# Fitting a minibinder to a WY-domain protein

How do you cover a surface where greasy side chains sit right beside charged ones? That was the problem posed by our target, an RXLR phytopathogen effector WY-domain-containing protein from a Desulfobacteraceae bacterium. Its site mixed methionine, phenylalanine and leucine with aspartates, amides and basic residues, and an 84-residue minibinder met it with two helices.

Here is the target: MDIELYNQIVKGSPHLWWWVRERKNLSTESVVEGVLSNGDMDDVLRLLQILGREKVREVFLKQVSRPRHNYRPQTANFFRKLFAQNV

And here is the starting binder: QSRRERRRREFQELLDMFERFMAAYERYSRNHSSERARLQRQLLLILFDALEAFLEDDDDDDDEELEEEMRQVEAQVDEKRRRI

Folding the sequences together gives this model.
């Protein structure tokens, strides 16, 4: 995972991955999932700033295309709507 | 019962998101840039629309406690929408 992603998001919000022993080893996909699933608005905005909207969209859409993705229904719907908008 | 339980879980999911986002919004509004404020508003408007769409679904008349909670949340959403 990118050091900026760790320092700006994971380090400040460790409760999103409370079960993880070594959070520096989280994948980008796991960070996206944790932030979109349980992050507050600042976490989401920071994720979009660091990775860019297109990268987060790509990761999210790949995740929800899986038959057993871990997003709750209204969370998935929310971000589908967000990423369907221009801007 | 299963449908009713699912509807309560999905309502709670949206309410949890609303609470997390509104708490952050109130902190952030003291320290904002124009671009961050625009993105924040975009996220909140999508959330408010999702809540209102959920509340307009009239398929659970048997759950008066849930319907009362939903009316209270609708009033909050209406008030917050006017502020942003």
């Amino acid at each position: 995972m990118d050091i900026e992603l760790y320092n700006q998001i994971v380090k400040g919000s460790p409760h999103l991955w409370w079960w993880v022993r070594e959070r520096k080893n989280l994948s980008t996909e796991s960070v996206v999932e944790g932030v979109l699933s349980n992050g507050d608005m600042d976490d989401v905005l920071r994720l979009l700033q660091i990775l860019g909207r297109e990268k987060v969209r790509e990761v999210f859409l790949k995740q929800v295309s899986r038959p057993r993705h871990n997003y709750r229904p209204q969370t998935a719907n929310f971000f589908r709507k967000l990423f369907a908008q221009n801007v | 019962q299963s449908r009713r339980e699912r509807r309560r879980r999905e309502f709670q999911e949206l309410l949890d998101m609303f609470e997390r986002f509104m708490a952050a919004y109130e902190r952030y509004s003291r320290n904002h840039s124009s671009e961050r404020a625009r993105l924040q508003r975009q996220l909140l408007l999508i959330l408010f629309d999702a809540l209102e769409a959920f509340l307009e679904d009239d398929d659970d008349d048997d759950d008066e406690e849930l319907e009362e909670e939903m009316r209270q949340v609708e009033a909050q959403v209406d008030e917050k929408r006017r502020r942003i």

Every structure and every effect on binding came from computation, with nothing measured at the bench. A script chose the mutations, all in the binder, and each variant was compared with the template, meaning the leading design at that moment.

## 1. Leu14Phe

With Leu14Phe, predicted binding suffered badly. The ring touched the target's Gln74, as leucine had, but the binder's Met17 lost the target's Thr75, and its Arg20 lost a backbone hydrogen bond to Asn38. The extra bulk may have nudged the first helix out of place.

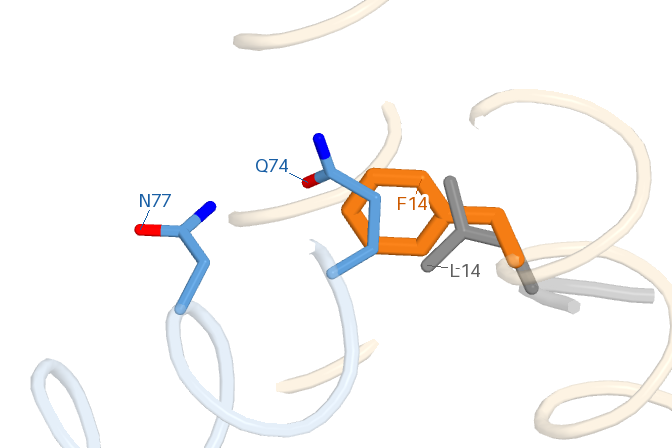
Leu14Phe beside the target's Gln74 and Asn77, with the old side chain gray, the new one orange and target residues blue. Each close-up shows one of several predicted models, with close polar atoms joined by dashes; some don't hold up in repeat predictions, and the text doesn't count them.

## 2. Phe21Gln, Leu39Ala, Leu47Phe

In silico, Phe21Gln, Leu39Ala and Leu47Phe together lowered affinity sharply, and the binder could not be placed reliably. Phe21 had covered the target's Asp40, Met41 and Phe78, while Leu39 had met its Leu45 and Leu47 its Phe78. Lost hydrophobic cover was a plausible cause, though we could blame no single mutation.

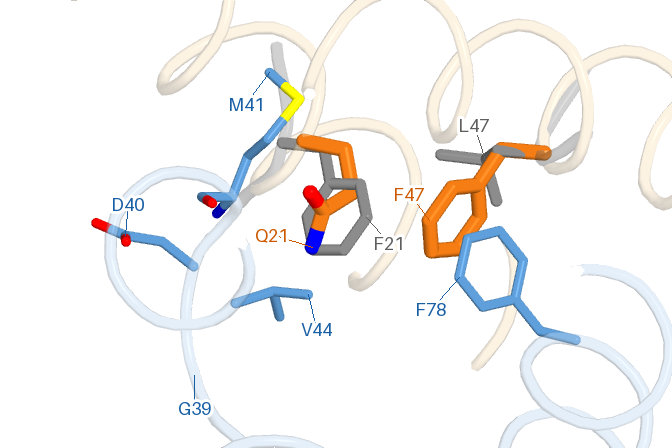
Phe21Gln and Leu47Phe, overlaid on the template's pose, near the target's Met41, Val44 and Phe78.

## 3. Glu13Ile, Leu43Asp

For Glu13Ile with Leu43Asp, the computed verdict was a severely impaired binder, with no trustworthy docking. Isoleucine could not reproduce Glu13's side-chain hydrogen bonds around the target's Gln74 and Thr75. Aspartate brought charge where Leu43 had nestled among the target's Met41, Leu45, Phe78 and Leu82. Either could have been costly.

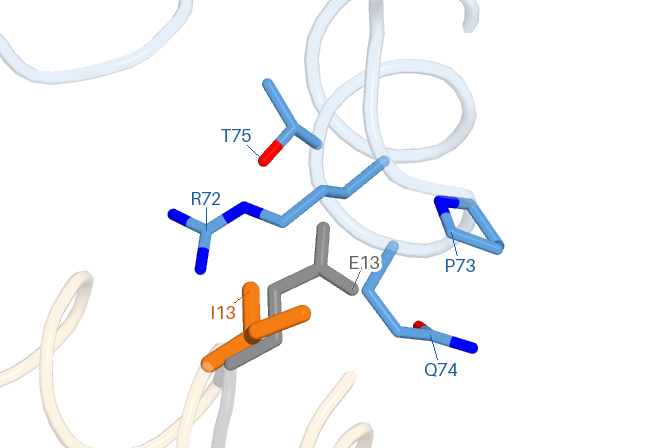
Glu13Ile, overlaid on the template's pose, beside target residues Arg72 through Thr75.

## 4. Ala24Ser

Following Ala24Ser, predicted binding was enhanced. Serine kept alanine's contacts with the target's Asp40 and Met41 and added hydrogen bonds to the backbone and side chain of its Asp42. A hydroxyl apparently reached these partners while taking little extra room. This variant became the template.

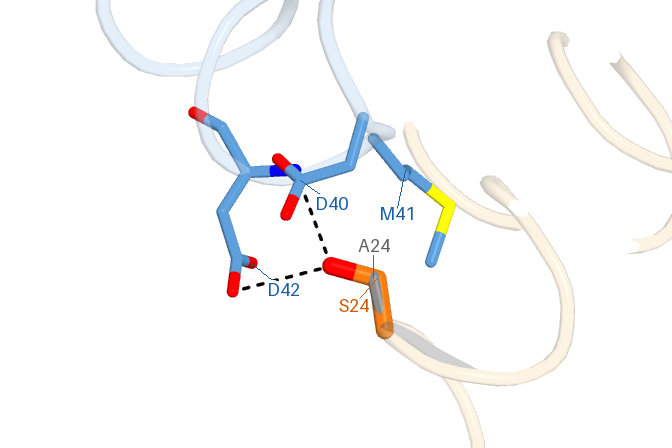
Ala24Ser beside the target's Asp40, Met41 and Asp42.

## 5. Met17Trp, Arg36Ile, Gln42His

Swapping in Met17Trp, Arg36Ile and Gln42His left a far weaker predicted binder, whose placement was uncertain. Tryptophan may have been too large for Met17's spot against the target's Thr75 and Phe78. But the variant also gave up Arg36's salt bridge to the target's Asp42 and replaced the glutamine that had bonded to its Gln85.

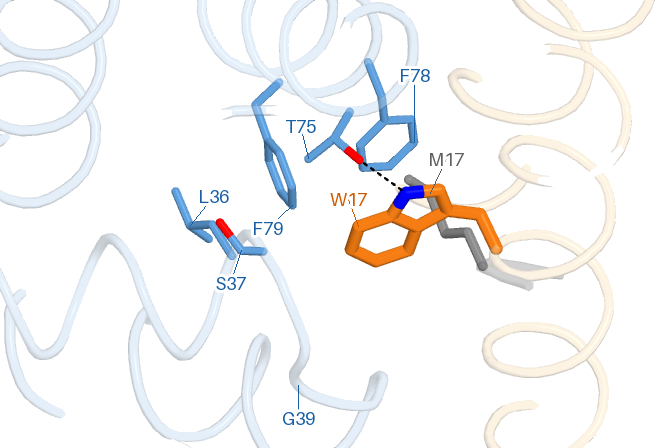
Met17Trp near the target's Gly39, Thr75, Phe78 and Phe79.

## 6. Ser24Arg

As for Ser24Arg, modelled binding suffered. You might expect arginine to suit the target's Asp40 and Asp42, yet it held on to neither, and serine's hydrogen bonds vanished. The binder's Glu10 also let go of the target's Gln74. Size seemed to matter more here than opposite charge.

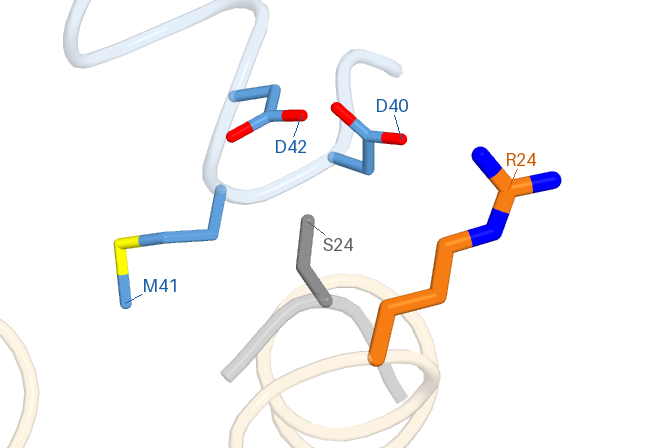
Ser24Arg beside the target's Asp40, Met41 and Asp42.

## 7. Ser24Leu, Tyr28Arg

In the calculations, Ser24Leu with Tyr28Arg lowered affinity. Both old residues had touched the target's Asp42, and neither replacement found a lasting partner. The binder's Arg20 gained backbone bonds to the target's Val35 and Leu36, suggesting a shifted fit. The result was consistent with position 24 needing to stay small, although position 28 could have contributed.

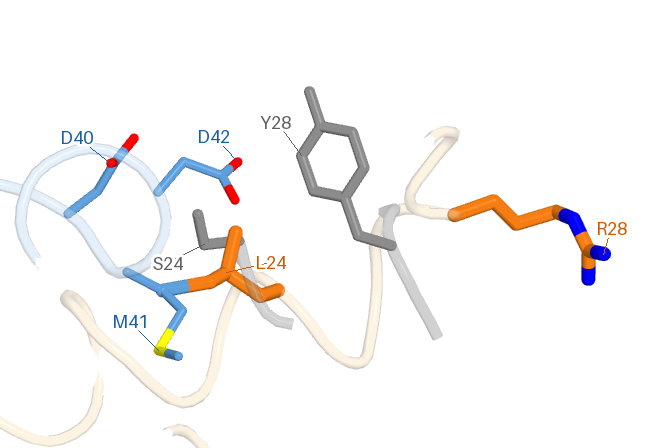
Ser24Leu and Tyr28Arg near the target's Asp40, Met41 and Asp42.

## 8. Glu10Asp, Tyr25His

The computed verdict on Glu10Asp with Tyr25His was a roughly equivalent binder. The shorter aspartate still touched the target's Gln74 but lost the hydrogen bond, and histidine gave up tyrosine's contact with its Met41. Those interactions seemed dispensable, and we kept the Ser24 template.

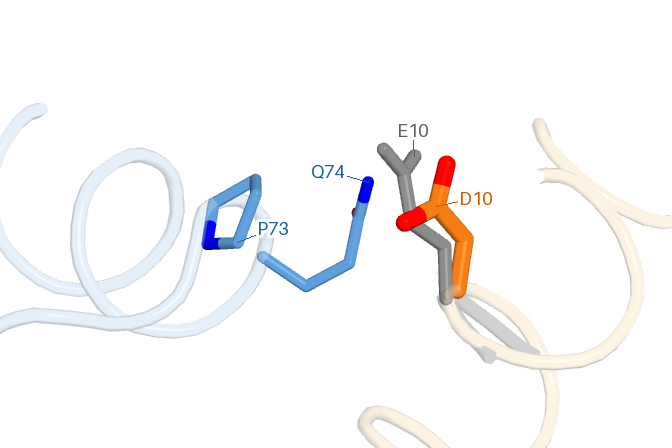
Glu10Asp beside the target's Pro73 and Gln74.

## 9. Ile46Thr, Ala53Glu

After Ile46Thr and Ala53Glu, predicted binding rose. Threonine, branched like isoleucine, stayed against the target's Phe78, Lys81 and Leu82 and added a hydrogen bond to its Gln85. Glutamate formed a salt bridge with the target's Lys81, which Ala53 had not reached. Either or both could have helped, and both joined the template.

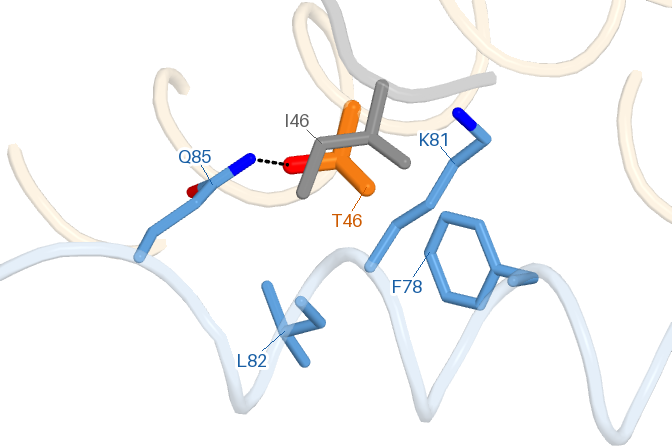
Ile46Thr among the target's Phe78, Lys81, Leu82 and Gln85.

## 10. Phe21His

Substituting Phe21His gave a weaker predicted binder. Histidine gained a backbone hydrogen bond to the target's Met41 but lost phenylalanine's contacts with its Val44 and Phe78. A smaller, more polar ring probably filled this greasy patch less well.

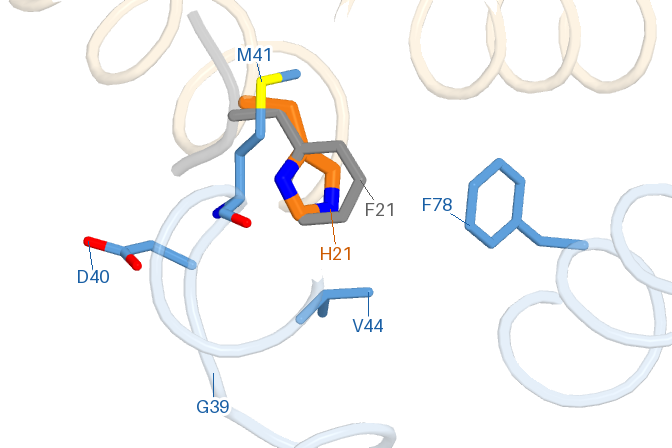
Phe21His near the target's Asp40, Met41, Val44 and Phe78.

## 11. Arg9Lys, Phe21Arg

With Arg9Lys and Phe21Arg, modelled binding suffered heavily. Position 9 had no persistent partner before or after, so suspicion fell on position 21. Arginine bonded to the backbone of the target's Leu36 and Gly39 and touched its Met41 and Phe79, but left Phe78. Polar bonds again seemed a poor trade for the phenyl ring.

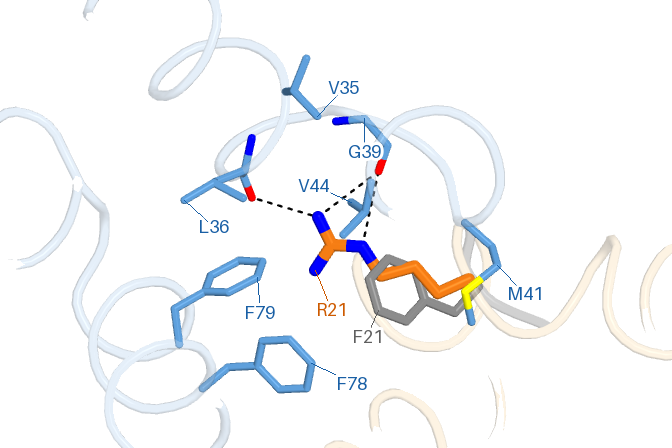
Phe21Arg among the target's Leu36, Gly39, Met41, Phe78 and Phe79.

## 12. Phe21Tyr, Tyr28Asn, Ala50His

In silico, Phe21Tyr, Tyr28Asn and Ala50His together raised affinity. Tyr21 lost the target's Val44 but kept a large ring against its Asp40, Met41 and Phe78. In the binder's loop, Asn28 hydrogen-bonded to the target's Asp42, with which Tyr28 no longer kept contact.

Ala50 had touched only the target's Lys81, whereas His50 bonded to its Gln74 and Lys81 and rested against Asn77 and Phe78. We could not divide the credit, and all three entered the template.

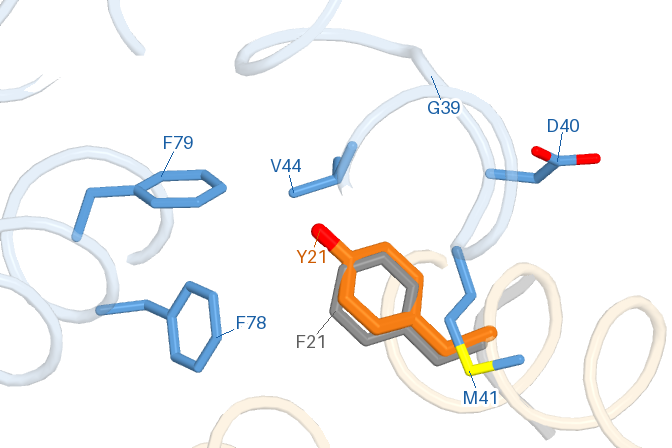
Phe21Tyr near the target's Asp40, Met41, Val44 and Phe78.

## 13. Arg9Lys, Met17Glu, Thr46Ser

For Arg9Lys, Met17Glu and Thr46Ser, the computed verdict was a greatly impaired binder. Position 9 stayed out of contact. Glu17 only grazed the target's Thr75 and Phe78, where methionine had sat, and the binder's Glu13 lost its bonds to Thr75. Ser46 still bonded to the target's Gln85 but left Lys81 and Leu82. Thinner nonpolar contact on both helices was a likely cause.

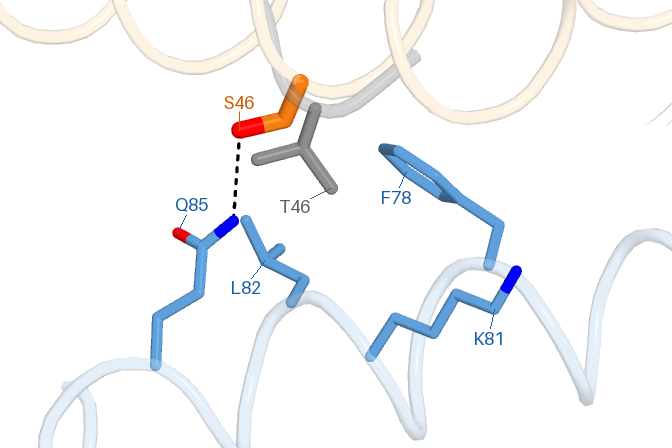
Thr46Ser near the target's Phe78, Lys81, Leu82 and Gln85.

## 14. Arg20Lys

Following Arg20Lys, predicted binding was essentially unaltered. Lysine kept the backbone hydrogen bond to the target's Asn38, lost the one to Gly39, and lay along Gly39 and Asp40. Either long, positive side chain apparently served, and the template retained arginine.

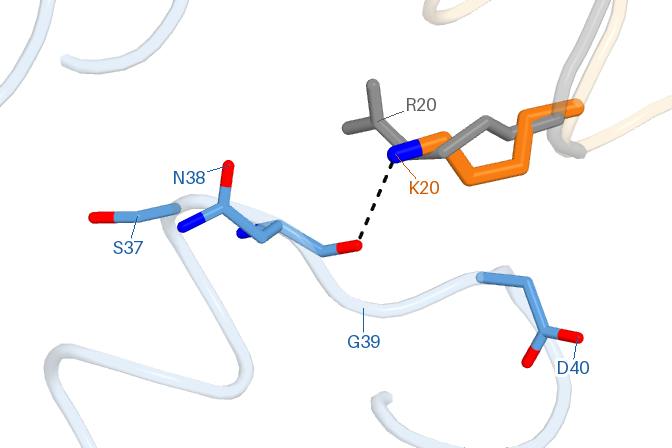
Arg20Lys beside target residues Ser37 through Asp40.

## 15. Glu13Gln, Arg20Gln, Tyr21Ile

Bringing in Glu13Gln, Arg20Gln and Tyr21Ile left a much weaker predicted binder. Gln13 no longer bonded to the target's Thr75, and Gln20 lost the backbone bonds to its Asn38 and Gly39. Ile21 still met the target's Met41 and Phe78 but not Asp40. These losses along the first helix may have added up.

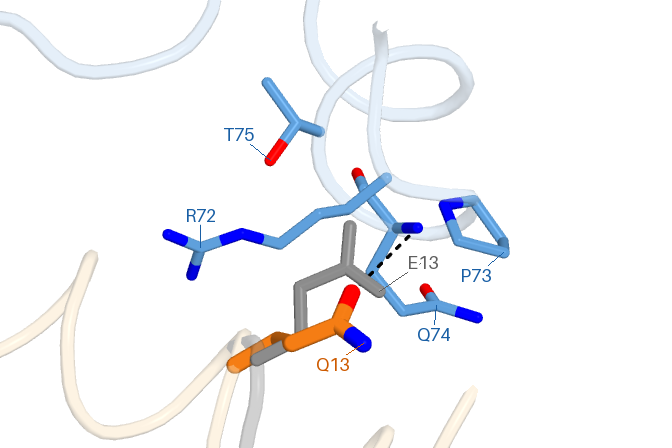
Glu13Gln beside target residues Arg72 through Thr75.

## 16. Arg20Lys, Leu47Phe, Phe54Gly

As for Arg20Lys, Leu47Phe and Phe54Gly, modelled binding was about the same. Lys20 bonded to the backbone of the target's Asn38 and Gly39, and Phe47 took over leucine's contact with its Phe78. Glycine gave up Phe54's contact with the target's Gln74. All three seemed tolerated, unless their effects cancelled, and the template stood.

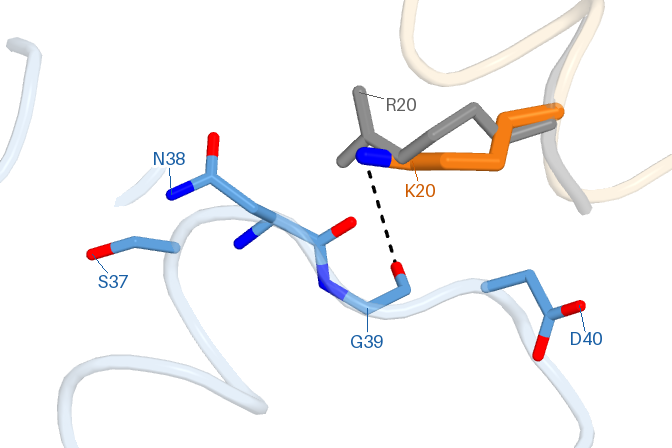
Arg20Lys near the target's Ser37, Asn38, Gly39 and Asp40.

## What this target wants

The best design was variant 12, carrying Phe21Tyr, Ala24Ser, Tyr28Asn, Ile46Thr, Ala50His and Ala53Glu. Its interface was modelled with confidence, and its predicted binding was far better than at the start.

Here is its sequence: QSRRERRRREFQELLDMFERYMASYERNSRNHSSERARLQRQLLLTLFDHLEEFLEDDDDDDDEELEEEMRQVEAQVDEKRRRI

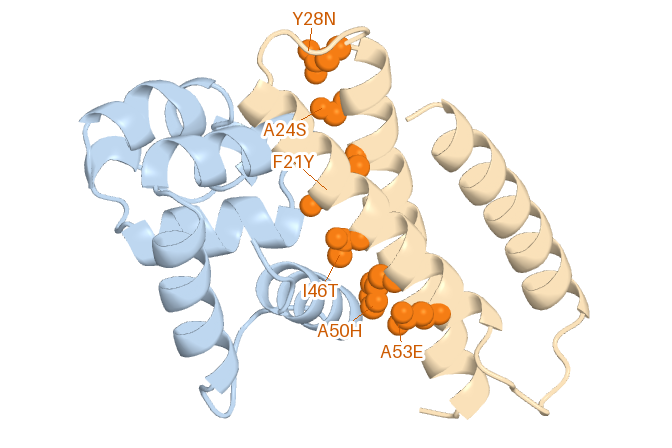
The final complex, with the target pale blue, the binder pale orange and side chains that differ from the start as orange spheres.

So what should you take home? The predictions favored a hydrophobic center over the target's Met41, Leu45, Phe78 and Leu82, supplied by the binder's Met17, Leu43, leucine or phenylalanine at 47, and phenylalanine or tyrosine at 21.

Around that center, they favored well-fitted polar groups. The binder's Glu13 held the target's Gln74 and Thr75, and arginine or lysine at 20 held the backbone of its Asn38. The binder's Ser24, Asn28 and Arg36 engaged the target's Asp42, while Thr46, His50 and Glu53 met its Gln85, Gln74 and Lys81. Among the gains, only Ser24 was tested alone.

The predictions argued against extra bulk at binder positions 14 and 24, and against a smaller or charged residue at 21. More tentatively, since other mutations came along, they disfavored acids at 17 and 43 and giving up the glutamate at 13.